# An antibody Fv against a Parabacteroides DUF3876 protein

The surface covered by this Fv was a patch of strands and loops, with exposed hydrophobic side chains lying near polar and charged ones. It belonged to a DUF3876 domain-containing protein from Parabacteroides, of which the sequence below may be a single domain. All structures were modeled, and the effects on binding are estimates that have not been tested experimentally.

Target sequence: MNKIIITSILLSYCFLFLYDCKKQTDTSSIDYICGNWISIQGRPRISILSTESGYIAIVHHITVNREKYPIIYPILQTQYGTYIQAEGRIFISYSKKDSTLFLSPGGTYIREEYK

Starting Fv: VH: QVQLTESGPGLVAPSQSLSITCTVSGFSRTSYNDHWVRQPPGKGLEWLVVIVYNGRAFYNSALKSRLSISKDNSKSQVFLKMNSLQTDDTAMYYCAREAAMDYWGQGTTLTVSS VL: DIELTQSPATLSVTPGDSVSLSCRASQSISDYLHWYQQKSHESPRLLIKYASTLESGIPSRFSGSGSGTDFTLSINSVETEDFGMYFCQQVFGNTFTFGGGTKLEIK

This is the structural model for those sequences.
Amino acid sequence: MNKIIITSILLSYCFLFLYDCKKQTDTSSIDYICGNWISIQGRPRISILSTESGYIAIVHHITVNREKYPIIYPILQTQYGTYIQAEGRIFISYSKKDSTLFLSPGGTYIREEYK
Amino acid sequence: QVQLTESGPGLVAPSQSLSITCTVSGFSRTSYNDHWVRQPPGKGLEWLVVIVYNGRAFYNSALKSRLSISKDNSKSQVFLKMNSLQTDDTAMYYCAREAAMDYWGQGTTLTVSS
Amino acid sequence: DIELTQSPATLSVTPGDSVSLSCRASQSISDYLHWYQQKSHESPRLLIKYASTLESGIPSRFSGSGSGTDFTLSINSVETEDFGMYFCQQVFGNTFTFGGGTKLEIK
């Protein structure tokens, strides 16, 4: 009984939040963070892309032998924030004023192409 | 082999400008960031600035109005300029590679004195 | 900018002692903290990256721990070559401030 009621309530909240997110988080809502980003901390470059399934982040790892080792992670948009779903959650915020992307954890990123 | 070497004027009068150069070798100029750090005599380390390999810079907020950084990749050089020098700008000035500063120069001493 | 407070300012020990040096950040910096050693008349040397990762070539008697605001550098069985200054550095934001340092000296 409680299990079914809890499941129904969670599904209802998820549906309501998905509906609200759909209205407030149109597919273009974070298009402005798409592109190639470089770390000022010296961490690997990242690329943020829009796909049919949503947004992804590509982390461009390079081994000590200079071999490229990219890893792809989904980006999730929720009422609690936007994050890269890696081993843990890496929250993303963007500063229009500074044209910087801030990852928590991860630090500050700037666009690779400097205008 | 990674090497960084600072060079500067040694002695400068108050209110004048500092210009110091870091000459680097042994690593890609288009994949690594460059930093400047100073150390007053008998005191700790003070981070000054980073220039990212694409040319964008981020500065120590207390010194931002007096600092500028630039680089010339064809000469493998990084340039630090500091205006309005005061006697408390007397320090050893280091350049270093990356935020995890795995390689440092030997440092160059700046004395600001009348 | 994020401030780092190192304590104690000076630590006097006998070779063979095990010691811990503290670094505290003014806000959470996750594990975005590095540790450096500086001997007299030398450039700083990187010891520990990202709170706990030992840099290649650094003796295993050095270790780092902590996350958030409270960080520790530990030296198990101090050797005579370990005396000098120790600095922490935060690399969390877009500035990379250092702590004030801890002097490790012979008792």

HC and LC mark the binder's heavy and light chains, each numbered sequentially rather than by an antibody scheme. Each mutant was made from the best design so far, the incumbent, and compared with it.

At the start, HC CDR-H2 lay across target Ile38, Ile40 and Ile110, while the LC loops met target Gln41 and Arg43.

## HC p.Asn33Leu, HC p.Gly55Tyr and LC p.Tyr50Arg

The predicted outcome of these replacements for target engagement was a loss. HC Asn33 (CDR-H1) had hydrogen-bonded to the backbone of target Ser39 and Ile40, HC Gly55 (CDR-H2) had grazed target Tyr114, and LC Tyr50 (CDR-L2) had hydrogen-bonded to target Arg43. The mutant could not be placed reliably, so explanations are tentative: leucine has no side-chain hydrogen bonds to offer, and the new arginine may have repelled Arg43.

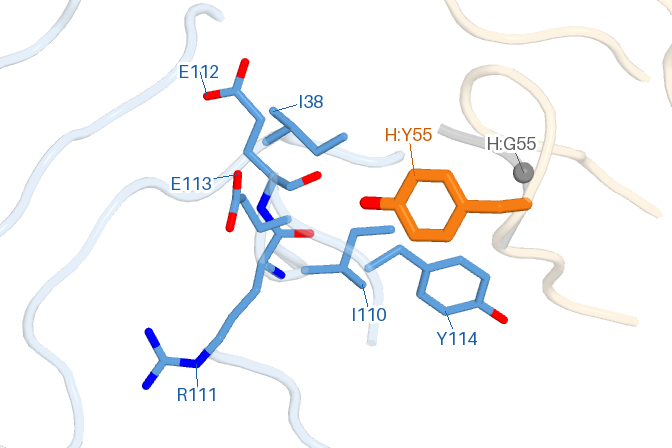
HC p.Gly55Tyr laid onto the incumbent's pose near target Ile38, Ile110 and Tyr114, with the old side chain gray, the new one orange and target residues blue. In every panel, a dashed line is a polar contact in that particular model; the description keeps to bonds found in a majority of the models.

## HC p.Arg56Leu and HC p.Phe58Glu

On this prediction, the two CDR-H2 replacements would make binding much weaker. HC Arg56 had bonded to the backbone of target Asp98 and Ser99 while resting against Ile110 and Tyr114. HC Phe58 had covered target Ile40, Thr100 and Ile110. No dependable pose emerged. Leucine could not supply arginine's hydrogen bonds, and glutamate probably put a charge against hydrophobic surface.

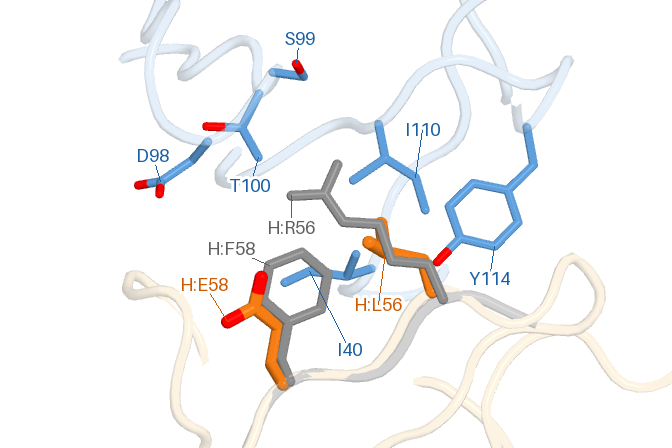
HC p.Arg56Leu and HC p.Phe58Glu laid onto the incumbent's pose near target Ile40, Asp98, Ser99 and Ile110.

## LC p.Tyr50Phe and LC p.Phe92Leu

This mutant was a weaker predicted hit than the incumbent. LC Tyr50 gave up the hydroxyl available for bonding to target Arg43, and LC Phe92 (CDR-L3) gave up the ring that had met target Phe102. With the mutant's placement uncertain, the contributions could not be separated.

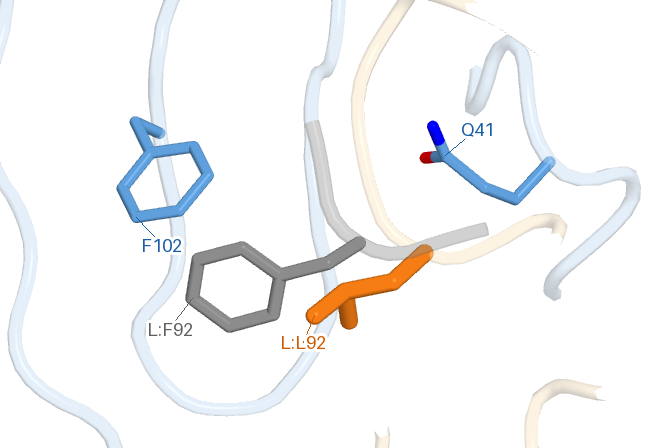
LC p.Phe92Leu with target Gln41 and Phe102.

## HC p.Val52Lys, HC p.Tyr53Leu and LC p.Asn94Arg

The modeled outcome was a large loss of engagement. In CDR-H2, HC Val52 had nestled among target Ile38, Ile40 and Ile110, with HC Tyr53 also against Ile38. LC Asn94 (CDR-L3) had contacted target Thr108. The model found no convincing arrangement for the mutant; burying lysine among three isoleucines was a plausible cause.

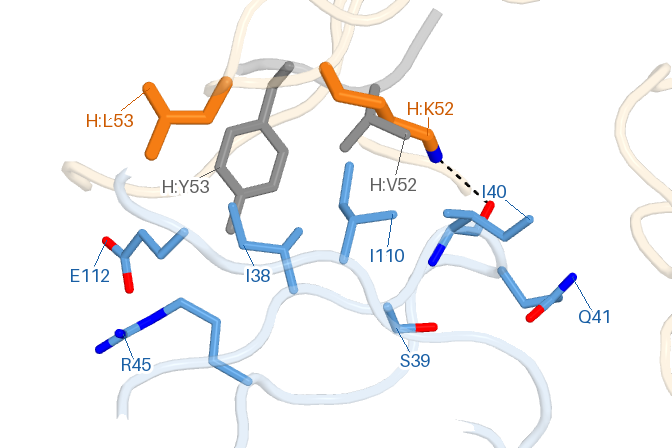
HC p.Val52Lys and HC p.Tyr53Leu with target Ile38, Ile40 and Ile110.

## HC p.Asn33Tyr, LC p.Tyr32Phe and LC p.Phe92Gly

By prediction, these replacements would make binding stronger. HC Tyr33 kept a hydrogen bond to the target Ser39 backbone, lost the one to Ile40 and leaned against Gly42. In CDR-L1, LC Phe32 lacked tyrosine's bond to the target Gly106 backbone and its Pro105 contact, but stayed against Arg43 and Gly106 and added Gln41. LC Gly92 left target Phe102 and only brushed Gln41.

Elsewhere, LC Asp31 (CDR-L1) gained a salt bridge to target Arg43, while HC Val52, Phe58 and Ala99 lost contact with target Ile40, Thr100 and Gln41, respectively. The Fv seemed to have resettled, and the salt bridge may have outweighed those losses. All three replacements were carried forward.

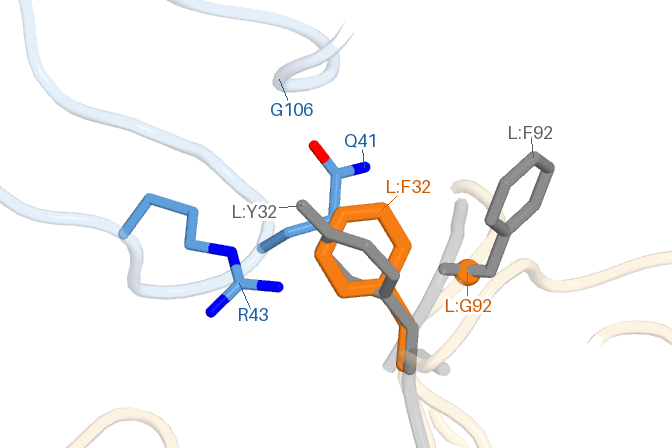
LC p.Tyr32Phe and LC p.Phe92Gly near target Gln41, Arg43 and Gly106, with the old binder laid onto the new pose.

## LC p.Asp31Ser and LC p.Gly93Leu

The mutant was predicted to be a weaker hit than the incumbent, and its pose was unresolved. Serine removed the charge behind the LC Asp31 salt bridge to target Arg43. LC Gly93 (CDR-L3) had lightly touched target Ile40 and Gln41, where leucine may have been too bulky.

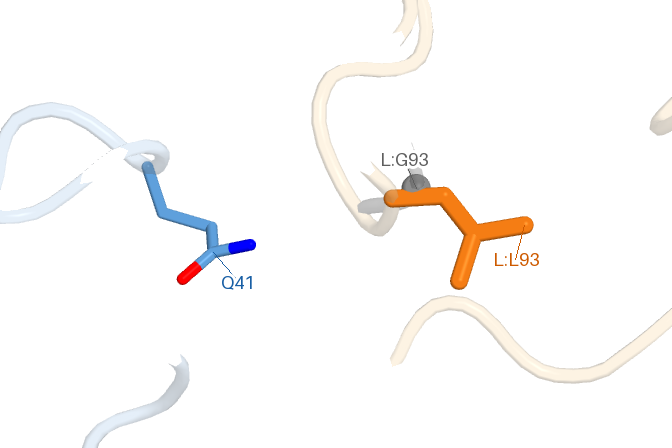
LC p.Gly93Leu laid onto the incumbent's pose beside target Gln41.

## HC p.Arg56His and HC p.Phe58Leu

The computed effect of this pair on engagement was a loss. HC His56 kept the contact with target Ile110 and added Tyr114, but lacked arginine's hydrogen bond to the Asp98 backbone. HC Leu58 met target Ile40 as phenylalanine had, while HC Asn54 lost contact with target Tyr114. Since much of the packing survived, the missing bond was a likely contributor.

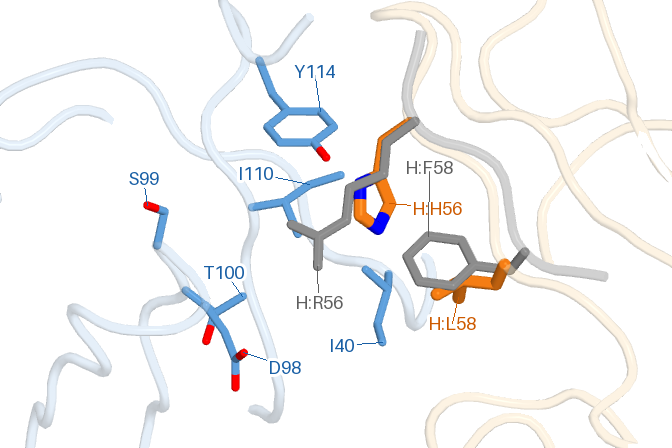
HC p.Arg56His and HC p.Phe58Leu with target Ile40, Asp98, Ile110 and Tyr114.

## HC p.Tyr33Arg, HC p.Tyr53Ile and LC p.Asp31Glu

In the model, these replacements would weaken binding greatly. HC Tyr33 had engaged target Ser39 and Gly42, HC Tyr53 had lain against target Ile38 and Glu112, and LC Asp31 had paired with target Arg43. No trustworthy pose showed what remained. Glutamate preserved the charge, so its extra length or the loss of either tyrosine may have been responsible.

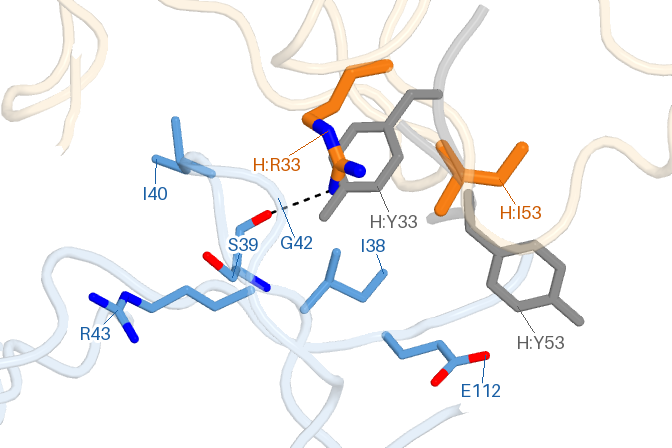
HC p.Tyr33Arg and HC p.Tyr53Ile with target Ile38, Ser39, Gly42 and Glu112.

## HC p.Tyr33Ile, HC p.Tyr53Gln and LC p.Tyr50His

This mutant was a far weaker predicted hit and could not be positioned with confidence. It removed both HC tyrosines that faced target Ser39, Gly42, Ile38 and Glu112, along with LC Tyr50, which by then bonded to the target Gln41 backbone and rested against Arg43. Three smaller side chains probably left the interface underfilled.

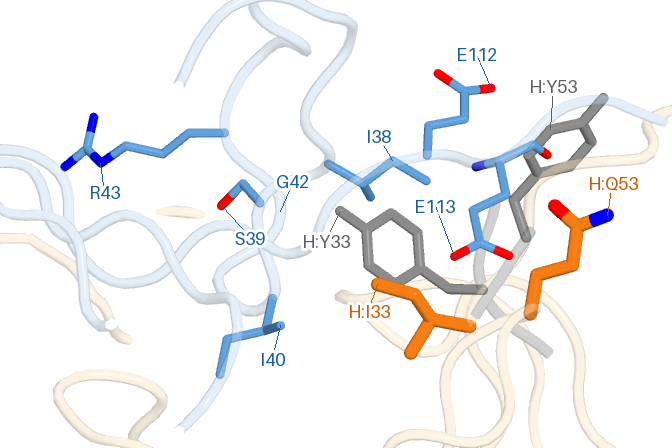
HC p.Tyr33Ile and HC p.Tyr53Gln with target Ile38, Ser39, Gly42 and Glu112.

## HC p.Arg56Met and LC p.Asp31Thr

The predicted result for engagement was a large loss, with no settled pose. Methionine might have matched HC Arg56 against target Ile110, but could not donate its hydrogen bond to the Asp98 backbone. Threonine could not form the LC Asp31 salt bridge to target Arg43. Two polar anchors were thus probably lost together.

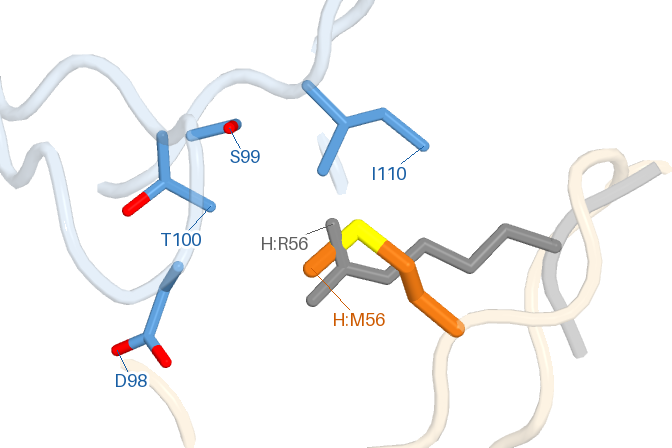
HC p.Arg56Met with target Asp98, Ser99 and Ile110.

## HC p.Val52Ile, HC p.Arg56Lys and LC p.Phe32Tyr

On this prediction, binding would be much weaker. HC Val52 had fitted against target Ile38 and Ile110, HC Arg56 had reached target Asp98 and Ile110, and LC Phe32 had met target Gln41, Arg43 and Gly106. The mutant's pose was unreliable, and the old contacts did not explain so large a drop from conservative replacements. Exact shape may have mattered, since lysine keeps arginine's charge without its flat, multi-donor tip.

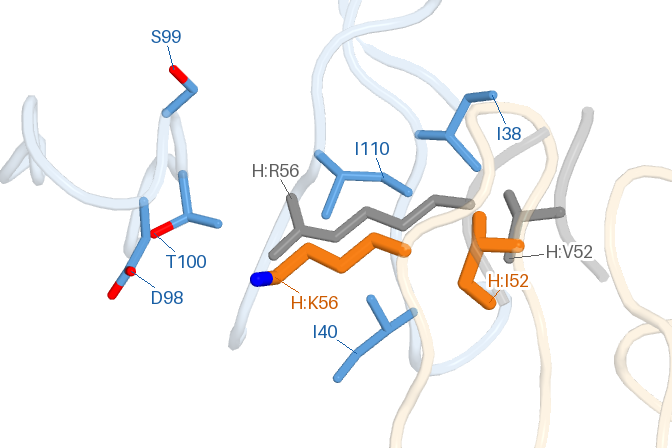
HC p.Val52Ile and HC p.Arg56Lys with target Ile38, Asp98 and Ile110.

## HC p.Tyr32Phe and HC p.Val52Trp

The mutant was modeled as a far weaker hit than the incumbent, without a credible placement. HC Tyr32 (CDR-H1), which had rested against target Arg45, lost only its hydroxyl. The larger change was tryptophan, which probably overfilled the space HC Val52 occupied beside target Ile38 and Ile110.

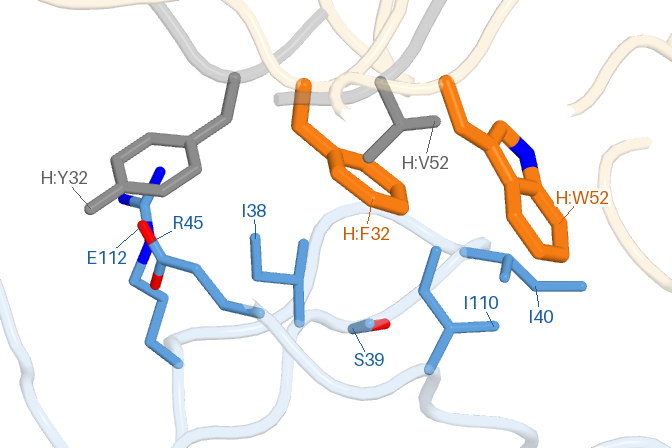
HC p.Tyr32Phe and HC p.Val52Trp with target Ile38, Arg45 and Ile110.

## LC p.Val91Ile and LC p.Asn94Thr

The predicted outcome of these CDR-L3 replacements was improved engagement. In the incumbent, LC Val91 had only skimmed target Gln41, and LC Asn94 had only skimmed target Ile40. LC Ile91 sat against Gln41 and hydrogen-bonded to it through its own backbone, while LC Thr94 made firm contact with Ile40. Slightly more hydrophobic side chains appeared to have closed small gaps, and both were carried forward.

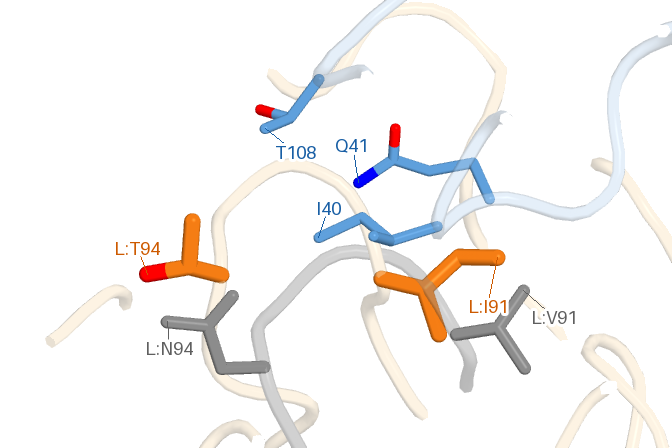
LC p.Val91Ile and LC p.Asn94Thr with target Ile40, Gln41 and Thr108.

## HC p.Arg29His, HC p.Tyr33Asn and HC p.Phe58Lys

These replacements would be expected to make binding much weaker. HC Arg29 (CDR-H1) had lain against target Arg66 despite their like charges. HC Tyr33 had bonded to the backbone of target Ser39 and Gly42 and contacted both, along with Ile40. HC Phe58 had covered target Ile40 and Ile110. The pose was indeterminate, but any relief of repulsion was probably outweighed by shrinking position 33 and putting lysine on the isoleucines.

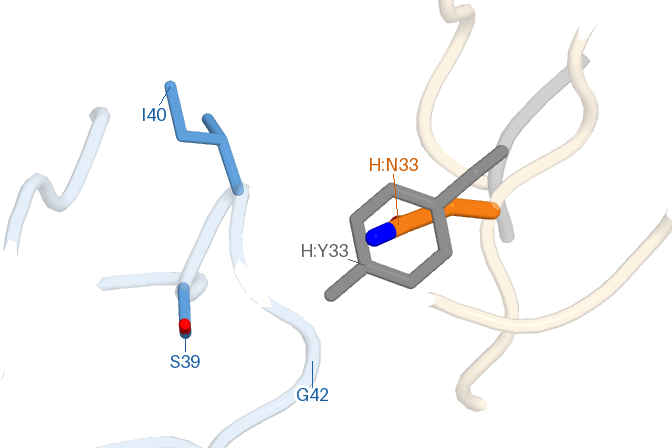
HC p.Tyr33Asn with target Ser39, Ile40 and Gly42.

## HC p.Tyr53Leu, HC p.Phe58Leu and LC p.Asp31Asn

This mutant was a weaker predicted hit than the incumbent. HC Leu53 made no lasting contact where tyrosine had met target Ile38, and HC Leu58 kept target Ile40 but lost Ile110. LC Asn31 merely grazed target Arg43, without a salt bridge. HC Asn54 also lost target Ile38 and Tyr114, and HC Arg29 no longer had the like charge of target Arg66 close by. The leucines apparently lacked the reach of the rings, and the amide could not stand in for a charge.

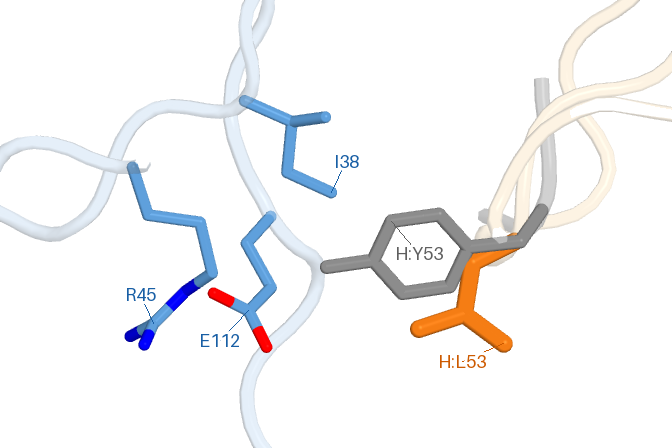
HC p.Tyr53Leu with target Ile38, Arg45 and Glu112.

## HC p.Ser31Asp and HC p.Tyr33Met

The computed outcome of these CDR-H1 replacements was better engagement. HC Ser31 had made no regular contact, whereas Asp31 lightly touched target Arg45 and Arg66. HC Met33 kept only target Ile40, giving up tyrosine's contacts and backbone bonds at Ser39 and Gly42. HC Ala99 (CDR-H3) regained target Gln41, while LC Phe32 lost target Arg43. These contacts did not fully explain the gain, though an acid near two arginines and a flexible side chain against Ile40 may have helped. Both replacements were kept.

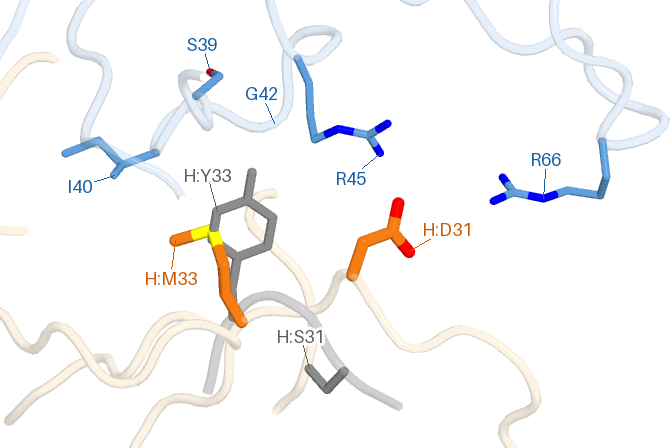
HC p.Ser31Asp and HC p.Tyr33Met with target Ile40, Arg45 and Arg66.

## The final design

That mutant was the best overall, with a confidently modeled interface and predicted binding far better than the start. It carried HC p.Ser31Asp and p.Asn33Met, and LC p.Tyr32Phe, p.Val91Ile, p.Phe92Gly and p.Asn94Thr.

Final Fv: VH: QVQLTESGPGLVAPSQSLSITCTVSGFSRTDYMDHWVRQPPGKGLEWLVVIVYNGRAFYNSALKSRLSISKDNSKSQVFLKMNSLQTDDTAMYYCAREAAMDYWGQGTTLTVSS VL: DIELTQSPATLSVTPGDSVSLSCRASQSISDFLHWYQQKSHESPRLLIKYASTLESGIPSRFSGSGSGTDFTLSINSVETEDFGMYFCQQIGGTTFTFGGGTKLEIK

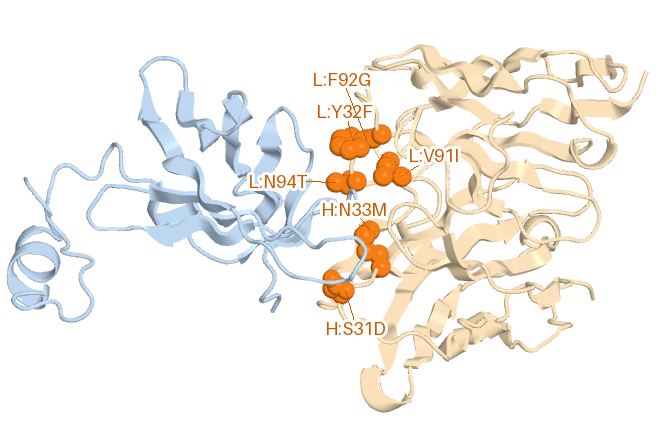
The whole final complex, with the target pale blue, the binder pale orange and side chains that differ from the start shown as orange spheres.

## What the target wanted from a binder

Every mutant combined replacements, so preferences at single positions remain inferences.

The predictions favored close-fitting cover for target Ile38, Ile40 and Ile110: a small valine at HC 52, aromatic rings at HC 53 and 58, and Met at HC 33, joined by LC Thr94 and Phe96. Target Gln41 was held by backbone hydrogen bonds from LC Ile91 and Gly93, with LC Phe32 alongside and glycine at LC 92. HC 33 was more flexible in its demands, as both tyrosine and methionine appeared in improved mutants.

Around that core, the predictions favored HC Arg56 for the target Asp98 and Ser99 backbone, LC Asp31 for target Arg43, and LC Tyr50 for the target Gln41 backbone and Arg43. Every mutant that altered one of these three fared worse, even when it kept the charge. An acid at HC 31, near target Arg45 and Arg66, was a more tentative preference. The changes to avoid, on these models, were charges against the isoleucines, extra bulk at HC 52 or LC 93, and non-aromatic substitutes at HC 53 and 58.